The target is a MerR family transcriptional regulator from Bacillota, and the sequence shown may be only one domain of it. The surface that the binder covers is mostly helical: one helix offers an aromatic and greasy patch with a lysine near its start, a short glycine-containing loop follows, and the next helix adds more greasy side chains and some arginines. Every structure and every outcome described here is computed rather than measured, so each statement about binding is a prediction.

Target sequence: MNITEAGKQTSLTPNTLRYYERIGLIPPVARNKGGTREYTSKDLCWIEFIKTMRSAGLSPGNFDRICRLVTARRHLAGSP

The binder is a minibinder of 73 residues that meets this surface with two helices. Starting sequence: SLEAQLAYVERQVARGERQIERKMREAEEIEKLIESGELPAEFRAPVRRIKRNYRRFLASAEKLLAVIAADMQ

A model of the two together, with the target as the first chain:
């Protein structure tokens, strides 16, 4: 779906969605052949997670730093 | 990476659960003050928003974790 549809489903503006991607709060969104963002259901799950975390008063501000640290220490393949 | 995404979400969920417990205790205290007449009833709306926001956060985290885990298979 395009950014307008993604914004309607998440109740966020297109500018907020671009901002989330730009500062690394969500993973990069794939582009179609025309160079337009194409949001998947996984992208929407990420957007909703960040939105609800902010609404609950939890800060996601160190996401990229945490990811780098955890990747260095953790291997999750094969959880029982 | 998918592993980093999973770890980030799990960490935010664990952090959020600790904060949820604290904020829910605060909300219950506010509800008691409203019931005793020490606070106006209009404070019920902020309490309901806090509870709704935490329920929505946990639900969105559960869904995202499931999607990330499916991608790792």

In the starting design, helix 1 of the binder lays Tyr8 against the target's Trp46, Phe49, Phe63 and Ile66, with Val9 on Trp46 and Phe49 and Gln12 on Phe49 and Met53. Binder Glu10 forms a salt bridge with target Arg74, and binder Arg15 hydrogen-bonds to the backbone of target Ser59. From helix 2, binder Phe57 packs against the target's Phe49, Thr52, Met53 and Leu58, while Leu64 covers Cys45, Trp46 and Phe49. Binder Asn53 and Tyr54 hydrogen-bond to the backbone of target Ser55 and Ala56, Ser60 hydrogen-bonds to target Thr52, and Asp71 pairs with target Lys42 in a salt bridge. This design is the first incumbent. Each design below is compared with the incumbent of its moment.

The first design carries V9I+L64W, and its predicted affinity flag reads down, by a large margin. In the incumbent, binder Val9 on helix 1 touches target Trp46 and Phe49, and binder Leu64 on helix 2 touches Cys45, Trp46 and Phe49. With both swaps in place the model no longer settles on a trustworthy placement, so no new contacts can be read. Tryptophan is much bulkier than leucine and may not fit where Leu64 sits, though the pair does not show which swap does the harm. The incumbent stands.

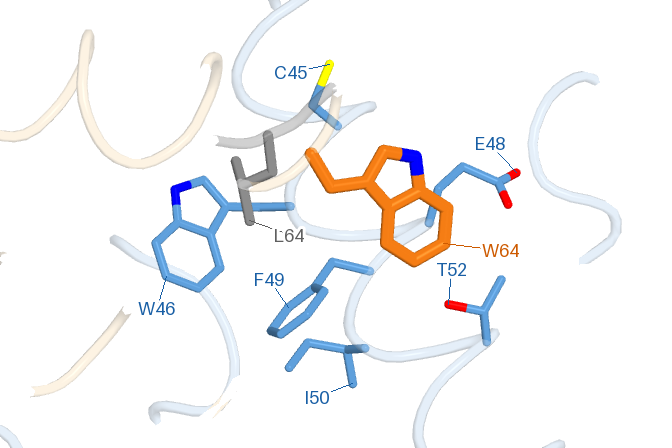
L64W laid onto the earlier design's pose, with the old leucine in gray, the new tryptophan in orange and the target's Cys45, Trp46, Phe49 and neighboring residues in blue. Each close-up shows one of several predicted models, with close polar atoms joined by dashes; a bond that most other predictions lack is treated as absent in the text.

Versus the incumbent, L2F+A61K is predicted to bind far worse. Binder Leu2, near the start of helix 1, makes only marginal contact with target Lys42. Binder Ala61 is in the middle of the helix 2 face and rests on target Phe49. The double swap leaves the modelled complex without a dependable arrangement. Lysine is far larger than alanine, so crowding against Phe49 is a plausible cause, but L2F travels with it and the blame cannot be assigned. Neither swap is kept.

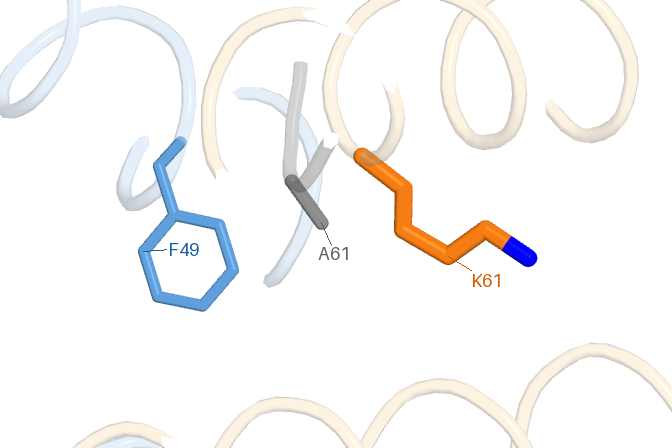
A61K laid onto the earlier design's pose, beside target Phe49.

On our reading of the prediction, E10L+R56K is a plain gain for binding. Binder Glu10 on helix 1 gives up its salt bridge with target Arg74, and the leucine that replaces it has no lasting contact with the target. Binder Arg56 on helix 2 only grazes target Thr52, and Lys56 does the same. The listed contacts therefore do not explain the improvement; if anything, they show a loss. The result does suggest that the salt bridge to Arg74 is dispensable in this setting. Both swaps are carried forward, and the design with Leu10 and Lys56 becomes the incumbent.

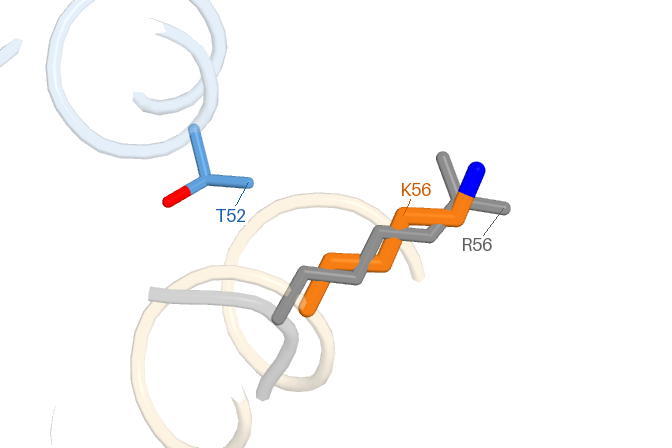
R56K beside target Thr52.

The E26L variant's grip on the target is predicted to be looser than before, a plain loss. Position 26 lies late in helix 1 and touches nothing on the target, either as glutamate or as leucine. The change shows up elsewhere: the modelled pose shifts, binder Gln5 loses its hydrogen bond to target Lys42, and binder Tyr8 no longer packs on target Ile66. Exchanging a charged side chain for a greasy one may alter how the binder itself settles, but the contacts do not establish this. Glu26 stays.

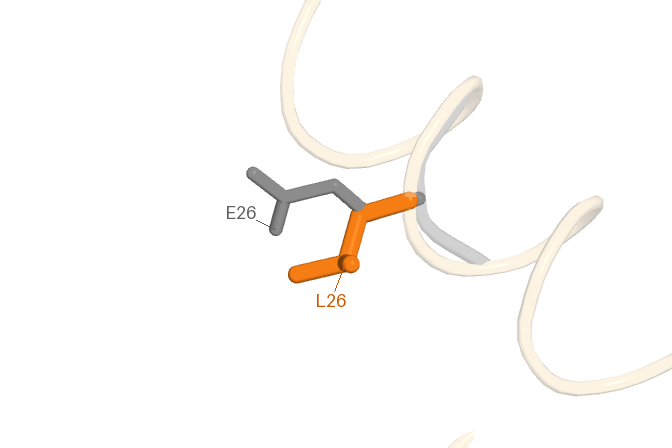
E26L, with the old binder laid onto the new pose and no target residue close enough to be drawn.

For S60T, the predicted affinity flag reads flat. Binder Ser60 sits on the inner face of helix 2, where it packs on target Glu48 and Thr52 and hydrogen-bonds to Thr52. Threonine retains all of that and adds a contact with target Phe49. It has the same hydroxyl group as serine plus one methyl, so an unchanged result is easy to accept; the extra contact brings no predicted benefit. The incumbent keeps Ser60.

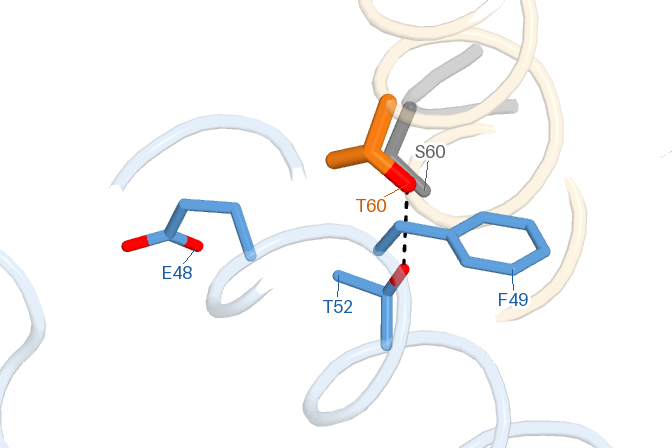
S60T among target Glu48, Phe49 and Thr52, with the old binder laid onto the new pose.

Versus the incumbent, Q5S+L64I is expected to bind far worse. Binder Gln5, near the start of helix 1, hydrogen-bonds to target Lys42 and packs on Trp46 and Phe63. Binder Leu64 again covers target Cys45, Trp46 and Phe49. With both changed, the prediction offers no placement firm enough to interpret. Isoleucine is as greasy as leucine but branches differently, so the site may be particular about shape as well as polarity. Serine is also too short to replace all that glutamine does, and the two effects cannot be separated. The incumbent is unchanged.

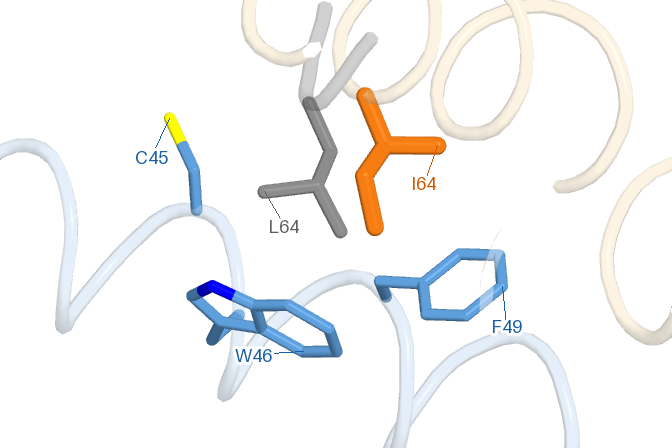
L64I laid onto the earlier design's pose, facing target Cys45, Trp46 and Phe49.

As we read it, A61L+I68E is a large predicted loss for binding. Binder Ala61 rests on target Phe49, while binder Ile68, further along helix 2, lies at the margin of target Lys42 and Trp46. Once both are swapped, the computed pose cannot be relied on. Leucine at 61 is greasy, unlike the lysine tried there earlier, yet it too is much larger than alanine, which is consistent with a tight spot over Phe49. I68E changes at the same time, so this remains a suspicion. Ala61 and Ile68 both stay.

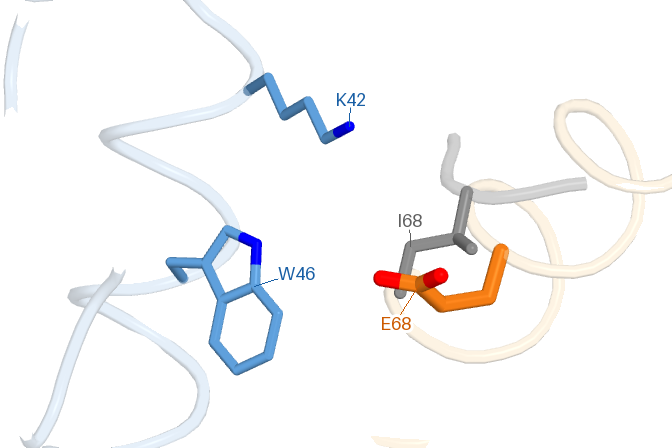
I68E laid onto the earlier design's pose, near target Lys42 and Trp46.

The Q12R+A61V variant's grip on the target is predicted to be far looser than before. Binder Gln12, midway along helix 1, packs on target Phe49 and Met53, and binder Ala61 reaches Phe49 from helix 2. The model finds no convincing way to dock the double variant. Valine is the smallest replacement yet at position 61 and still adds bulk, while arginine brings a positive charge towards a greasy pair of target residues. Either could be responsible. The incumbent goes on with Gln12 and Ala61.

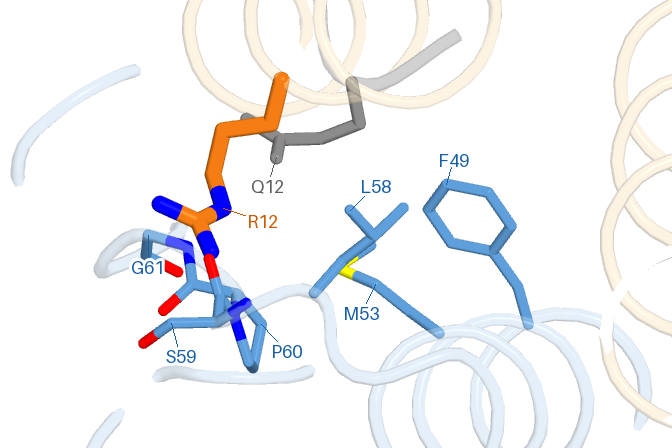
Q12R laid onto the earlier design's pose, with target Phe49, Met53 and the loop from Leu58 to Gly61.

F57I+S60Y draws a predicted affinity flag of down, again by a large margin. Binder Phe57 is the main greasy contact of helix 2, packing on target Phe49, Thr52, Met53 and Leu58. Binder Ser60, one turn further on, touches target Glu48 and Thr52 and hydrogen-bonds to Thr52. The model gives no reliable pose for the pair. Isoleucine has no aromatic ring to set against Phe49 and Met53, and tyrosine is far bulkier than serine, so either swap could be at fault. Neither is carried forward.

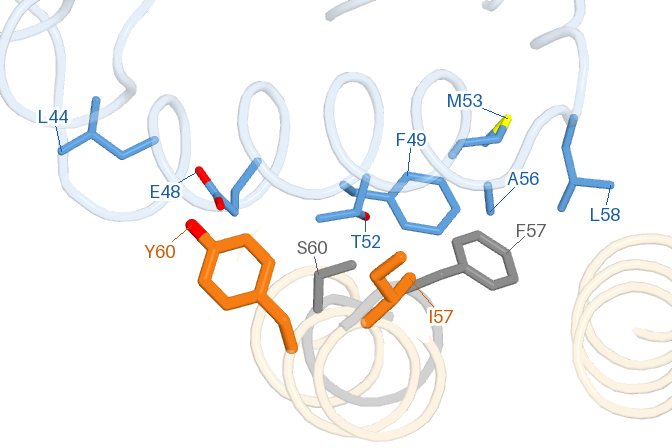
F57I+S60Y laid onto the earlier design's pose, over target Glu48, Phe49, Thr52, Met53 and Leu58.

Versus the incumbent, Y8F+R11Y is predicted to bind about equally well. Binder Tyr8 on helix 1 packs on target Trp46, Phe49, Gly61, Phe63 and Ile66 and hydrogen-bonds to the backbone of Gly61. Phenylalanine keeps the four larger neighbors and loses both contacts with Gly61. At position 11, arginine packs on target Ile66, and tyrosine adds Val70. Binder Gln5 also picks up target Pro27. The aromatic ring at position 8 is preserved, which may be why so little changes, although a gain from one swap could be hiding a cost from the other. The incumbent keeps Tyr8 and Arg11.

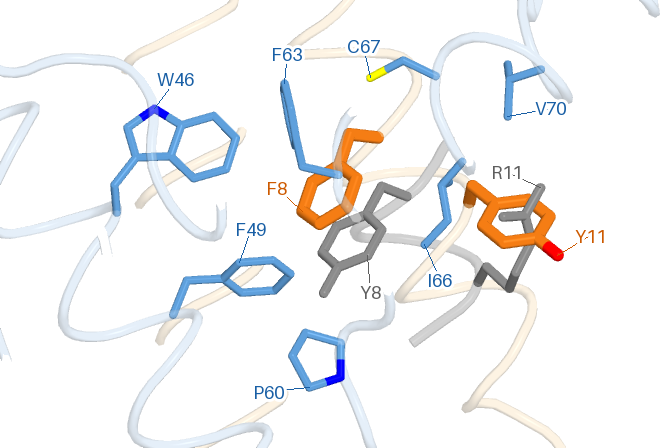
Y8F+R11Y against target Trp46, Phe49, Phe63, Ile66 and Val70.

On our reading, Y8M+Q12Y is a plain predicted loss for binding. Methionine at position 8 retains only target Trp46 out of the five residues that Tyr8 touches, and the hydrogen bond to the backbone of Gly61 goes too. Tyr12 gains: it packs on target Trp46, Phe49, Ile50 and Met53 and hydrogen-bonds to the backbone of Leu25. The pose shifts as well, with binder Gln5 reaching target Pro27 and hydrogen-bonding to Trp46, binder Val13 reaching Phe49, and binder Phe57 leaving Leu58. The new contacts do not make up the difference. Loss of the aromatic ring at position 8 is a reasonable suspect, but the pair does not isolate it. The incumbent stands.

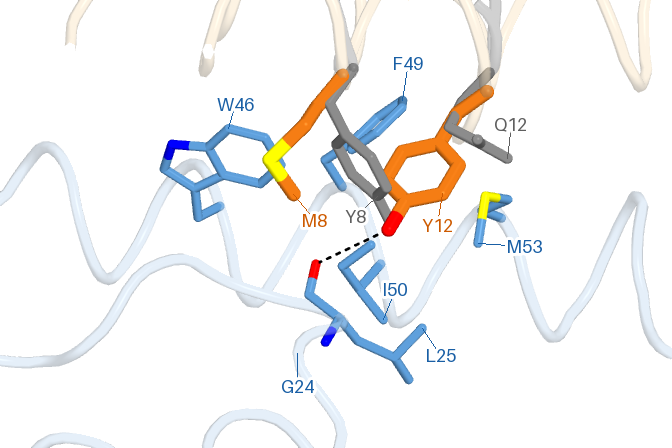
Y8M+Q12Y near target Leu25, Trp46, Phe49, Ile50 and Met53, with the old binder laid onto the new pose.

The Q5L+K23L variant's grip on the target is predicted to be much looser than before. Binder Gln5 hydrogen-bonds to target Lys42 and packs on Trp46 and Phe63, while binder Lys23, further along helix 1, is only just within reach of target Ala56. No stable answer emerges from the model for the double swap. Leucine cannot form the side-chain hydrogen bond that glutamine makes to Lys42, which may count against it, but K23L could contribute. Gln5 and Lys23 remain.

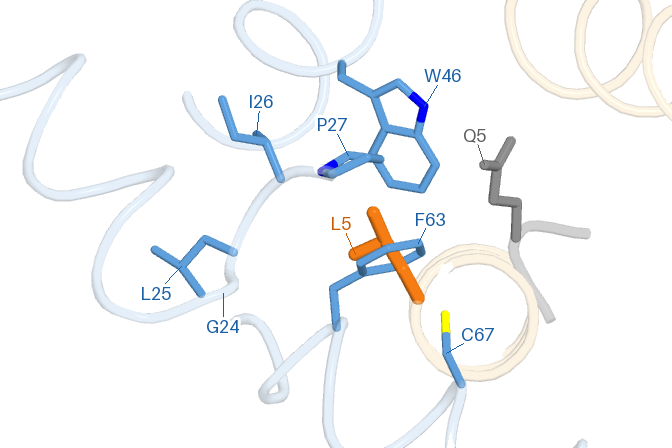
Q5L laid onto the earlier design's pose, near target Pro27, Trp46 and Phe63.

With Q12K+F57I, the predicted affinity flag is down, and far down. Binder Gln12 packs on target Phe49 and Met53, and binder Phe57 meets the same two residues from helix 2 along with Thr52 and Leu58. Swapping both leaves the position of the binder uncertain. As in the earlier pair containing F57I, an aromatic ring is lost from the greasy patch; here a positive charge also arrives at position 12. The two causes stay entangled, and the incumbent is not replaced.

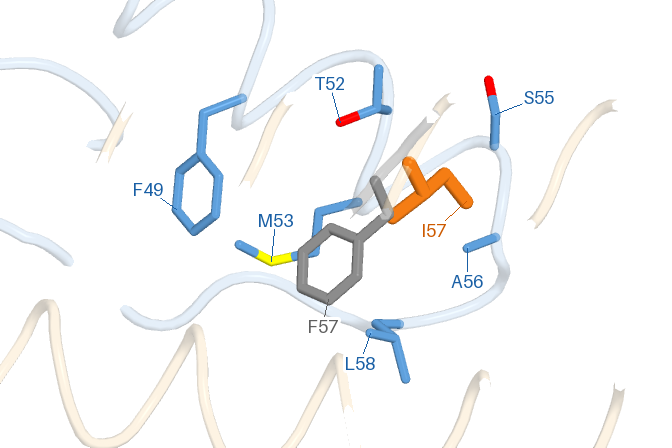
F57I laid onto the earlier design's pose, over target Phe49, Thr52, Met53 and Leu58.

Versus the incumbent, F57V is predicted to bind far worse. This time position 57 changes alone, so the loss belongs to it. Binder Phe57 packs on target Phe49, Thr52, Met53 and Leu58, and with valine the model cannot place the binder with confidence. Valine is smaller and has no ring, so it probably fills too little of the space between those four residues. Phe57 stays.

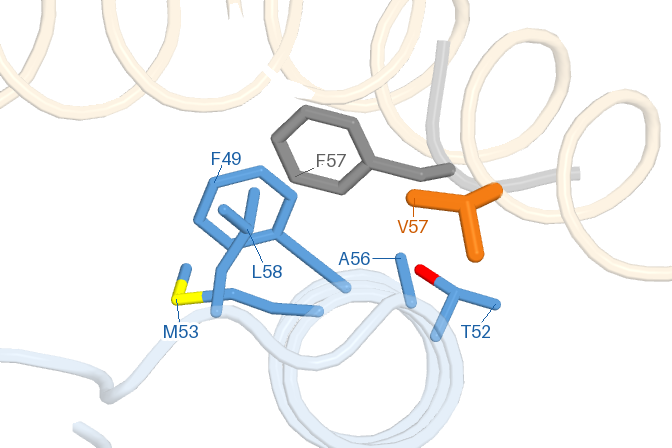
F57V laid onto the earlier design's pose, over target Phe49, Thr52, Met53 and Leu58.

As the prediction has it, R15N+V67A is a plain gain for binding. Binder Arg15 on helix 1 hydrogen-bonds to the backbone of target Ser59, and Asn15 has no consistent contact with the target. Binder Val67 on helix 2 packs on target Lys42, whereas Ala67 sits only at the fringe of Lys42 and Cys45. The pose shifts, and binder Tyr8 gives up target Phe49 and Ile66. On contacts alone this looks like a loss, so the improvement goes unexplained, and its source could be either swap or both. Asn15 and Ala67 are carried forward into a new incumbent.

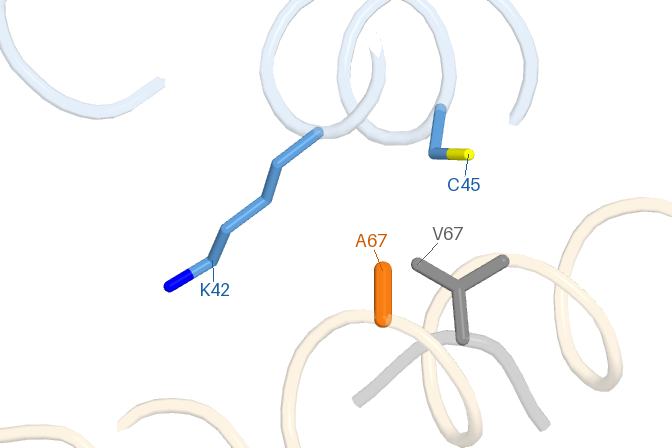
V67A near target Lys42 and Cys45, with the old binder laid onto the new pose.

The Q19E+E26L variant's grip on the target is predicted to be far looser than before. Binder Gln19, in the second half of helix 1, packs on target Leu58, and Glu19 loses that contact. Leu26 now packs on target Phe63 and Cys67, which Glu26 does not touch. Those greasy contacts do not rescue the design. E26L alone is also a loss against an earlier incumbent, though a smaller one, so Q19E may add to the damage by placing a charge where a neutral side chain meets a leucine. Gln19 and Glu26 stay.

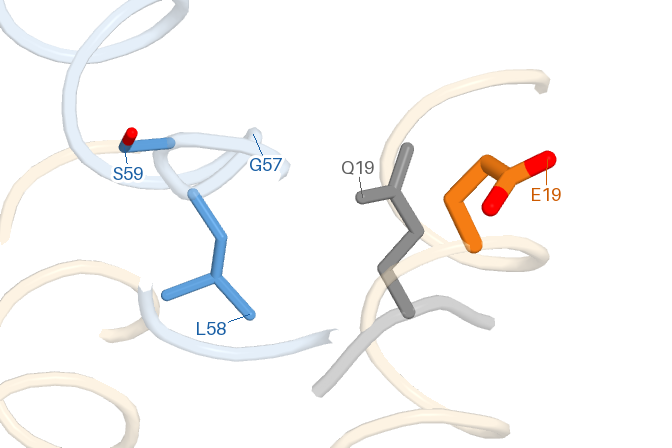
Q19E beside target Gly57, Leu58 and Ser59.

F57V, now placed on the newer incumbent, again has a predicted affinity flag of down by a large margin. Binder Phe57 still packs on target Phe49, Thr52, Met53 and Leu58, and valine once more leaves the model without a pose to trust. The same swap fails to hold up in two different backgrounds, which strengthens the inference that this spot needs a large aromatic side chain. The incumbent keeps Phe57.

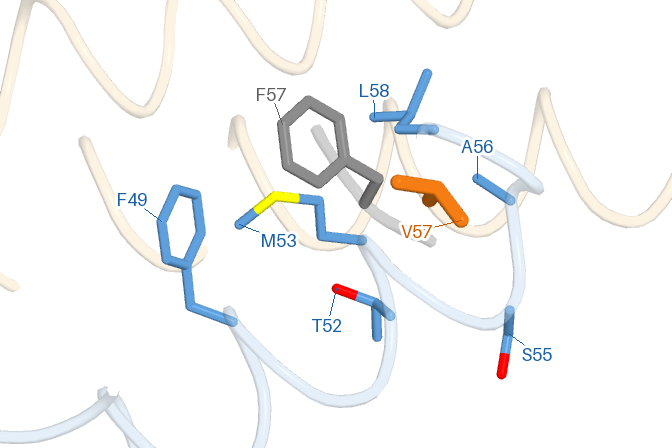
F57V on the newer incumbent, laid onto the earlier design's pose over target Phe49, Thr52, Met53 and Leu58.

Versus the incumbent, L39R is predicted to bind better, by a plain margin. Position 39 lies in the loop between the binder's two helices, and neither leucine nor arginine has a steady contact with the target there. The interface gives no reason for the gain. Arginine is generally more at ease in water than leucine, which could matter in a loop, but that is only a guess. Arg39 is carried forward, and this design is the new incumbent.

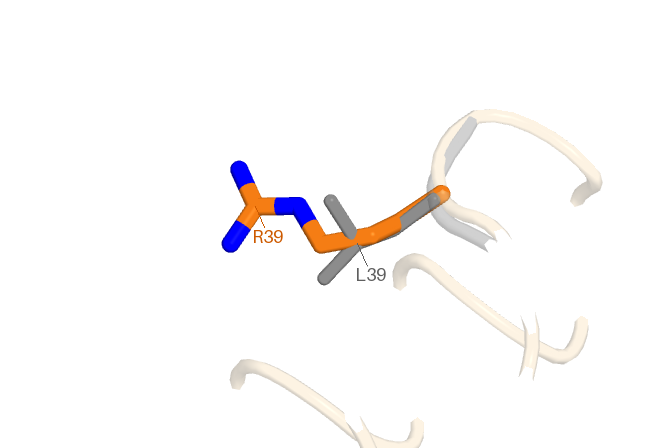
L39R in the binder's loop, with the old binder laid onto the new pose and no target residue close enough to be drawn.

On our reading, D71W is a large predicted loss for binding. Binder Asp71, near the end of helix 2, packs on target Lys42 and forms a salt bridge with it. With tryptophan there, the modelled complex loses any well-defined pose. Tryptophan carries no negative charge to pair with the lysine, and since this swap is made alone, the loss can be put down to position 71. Asp71 stays.

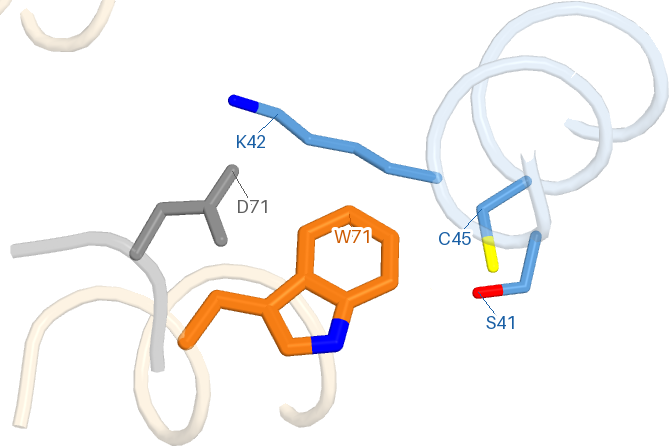
D71W laid onto the earlier design's pose, near target Ser41, Lys42 and Cys45.

The best design overall is therefore the one that carries E10L+R56K, R15N+V67A and L39R, and it is predicted to bind far better than the starting design. Its sequence: SLEAQLAYVLRQVANGERQIERKMREAEEIEKLIESGERPAEFRAPVRRIKRNYRKFLASAEKLLAAIAADMQ

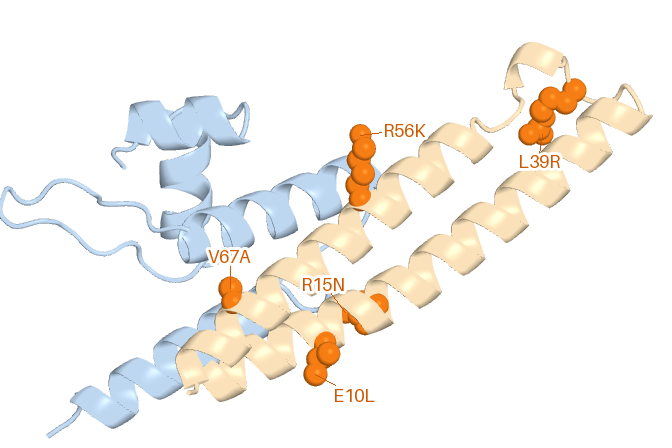
The whole final complex, with the target in pale blue, the binder in pale orange and the side chains that differ from the start shown as orange spheres.

In its modelled interface, which is a confident one, binder Gln12 hydrogen-bonds to the backbone of target Gly61, and binder Gln19 hydrogen-bonds to the backbone of Ser59, the group that Arg15 holds at the start.

What this target wants, as far as the predictions go, is a greasy core with polar contacts around it. The clearest requirement is at binder position 57, where a phenylalanine over target Phe49, Thr52, Met53 and Leu58 is favored and valine fails twice on its own. Position 71 is nearly as clear: a negative charge facing target Lys42 is favored over tryptophan. Position 64 appears to favor leucine against Cys45, Trp46 and Phe49, and position 61 appears to favor a side chain as small as alanine beside Phe49, but every test of these two comes with a second swap. The same caution applies to glutamine at positions 5, 12 and 19, where the replacements tried all appear in losing pairs. Position 8 seems to want an aromatic ring, with or without the hydroxyl, and position 60 accepts serine or threonine alike.

The predictions advise against adding bulk at 61, trimming the ring at 57, or removing the charge at 71. They also favor leaving Glu26 alone, although it touches nothing in the incumbents. Finally, the gains all come from positions whose contacts with the target are weak, absent or apparently expendable: 10 with 56, 15 with 67, and 39. The predictions thus favor holding the core fixed and exploring its surroundings, with the reason for those gains still open.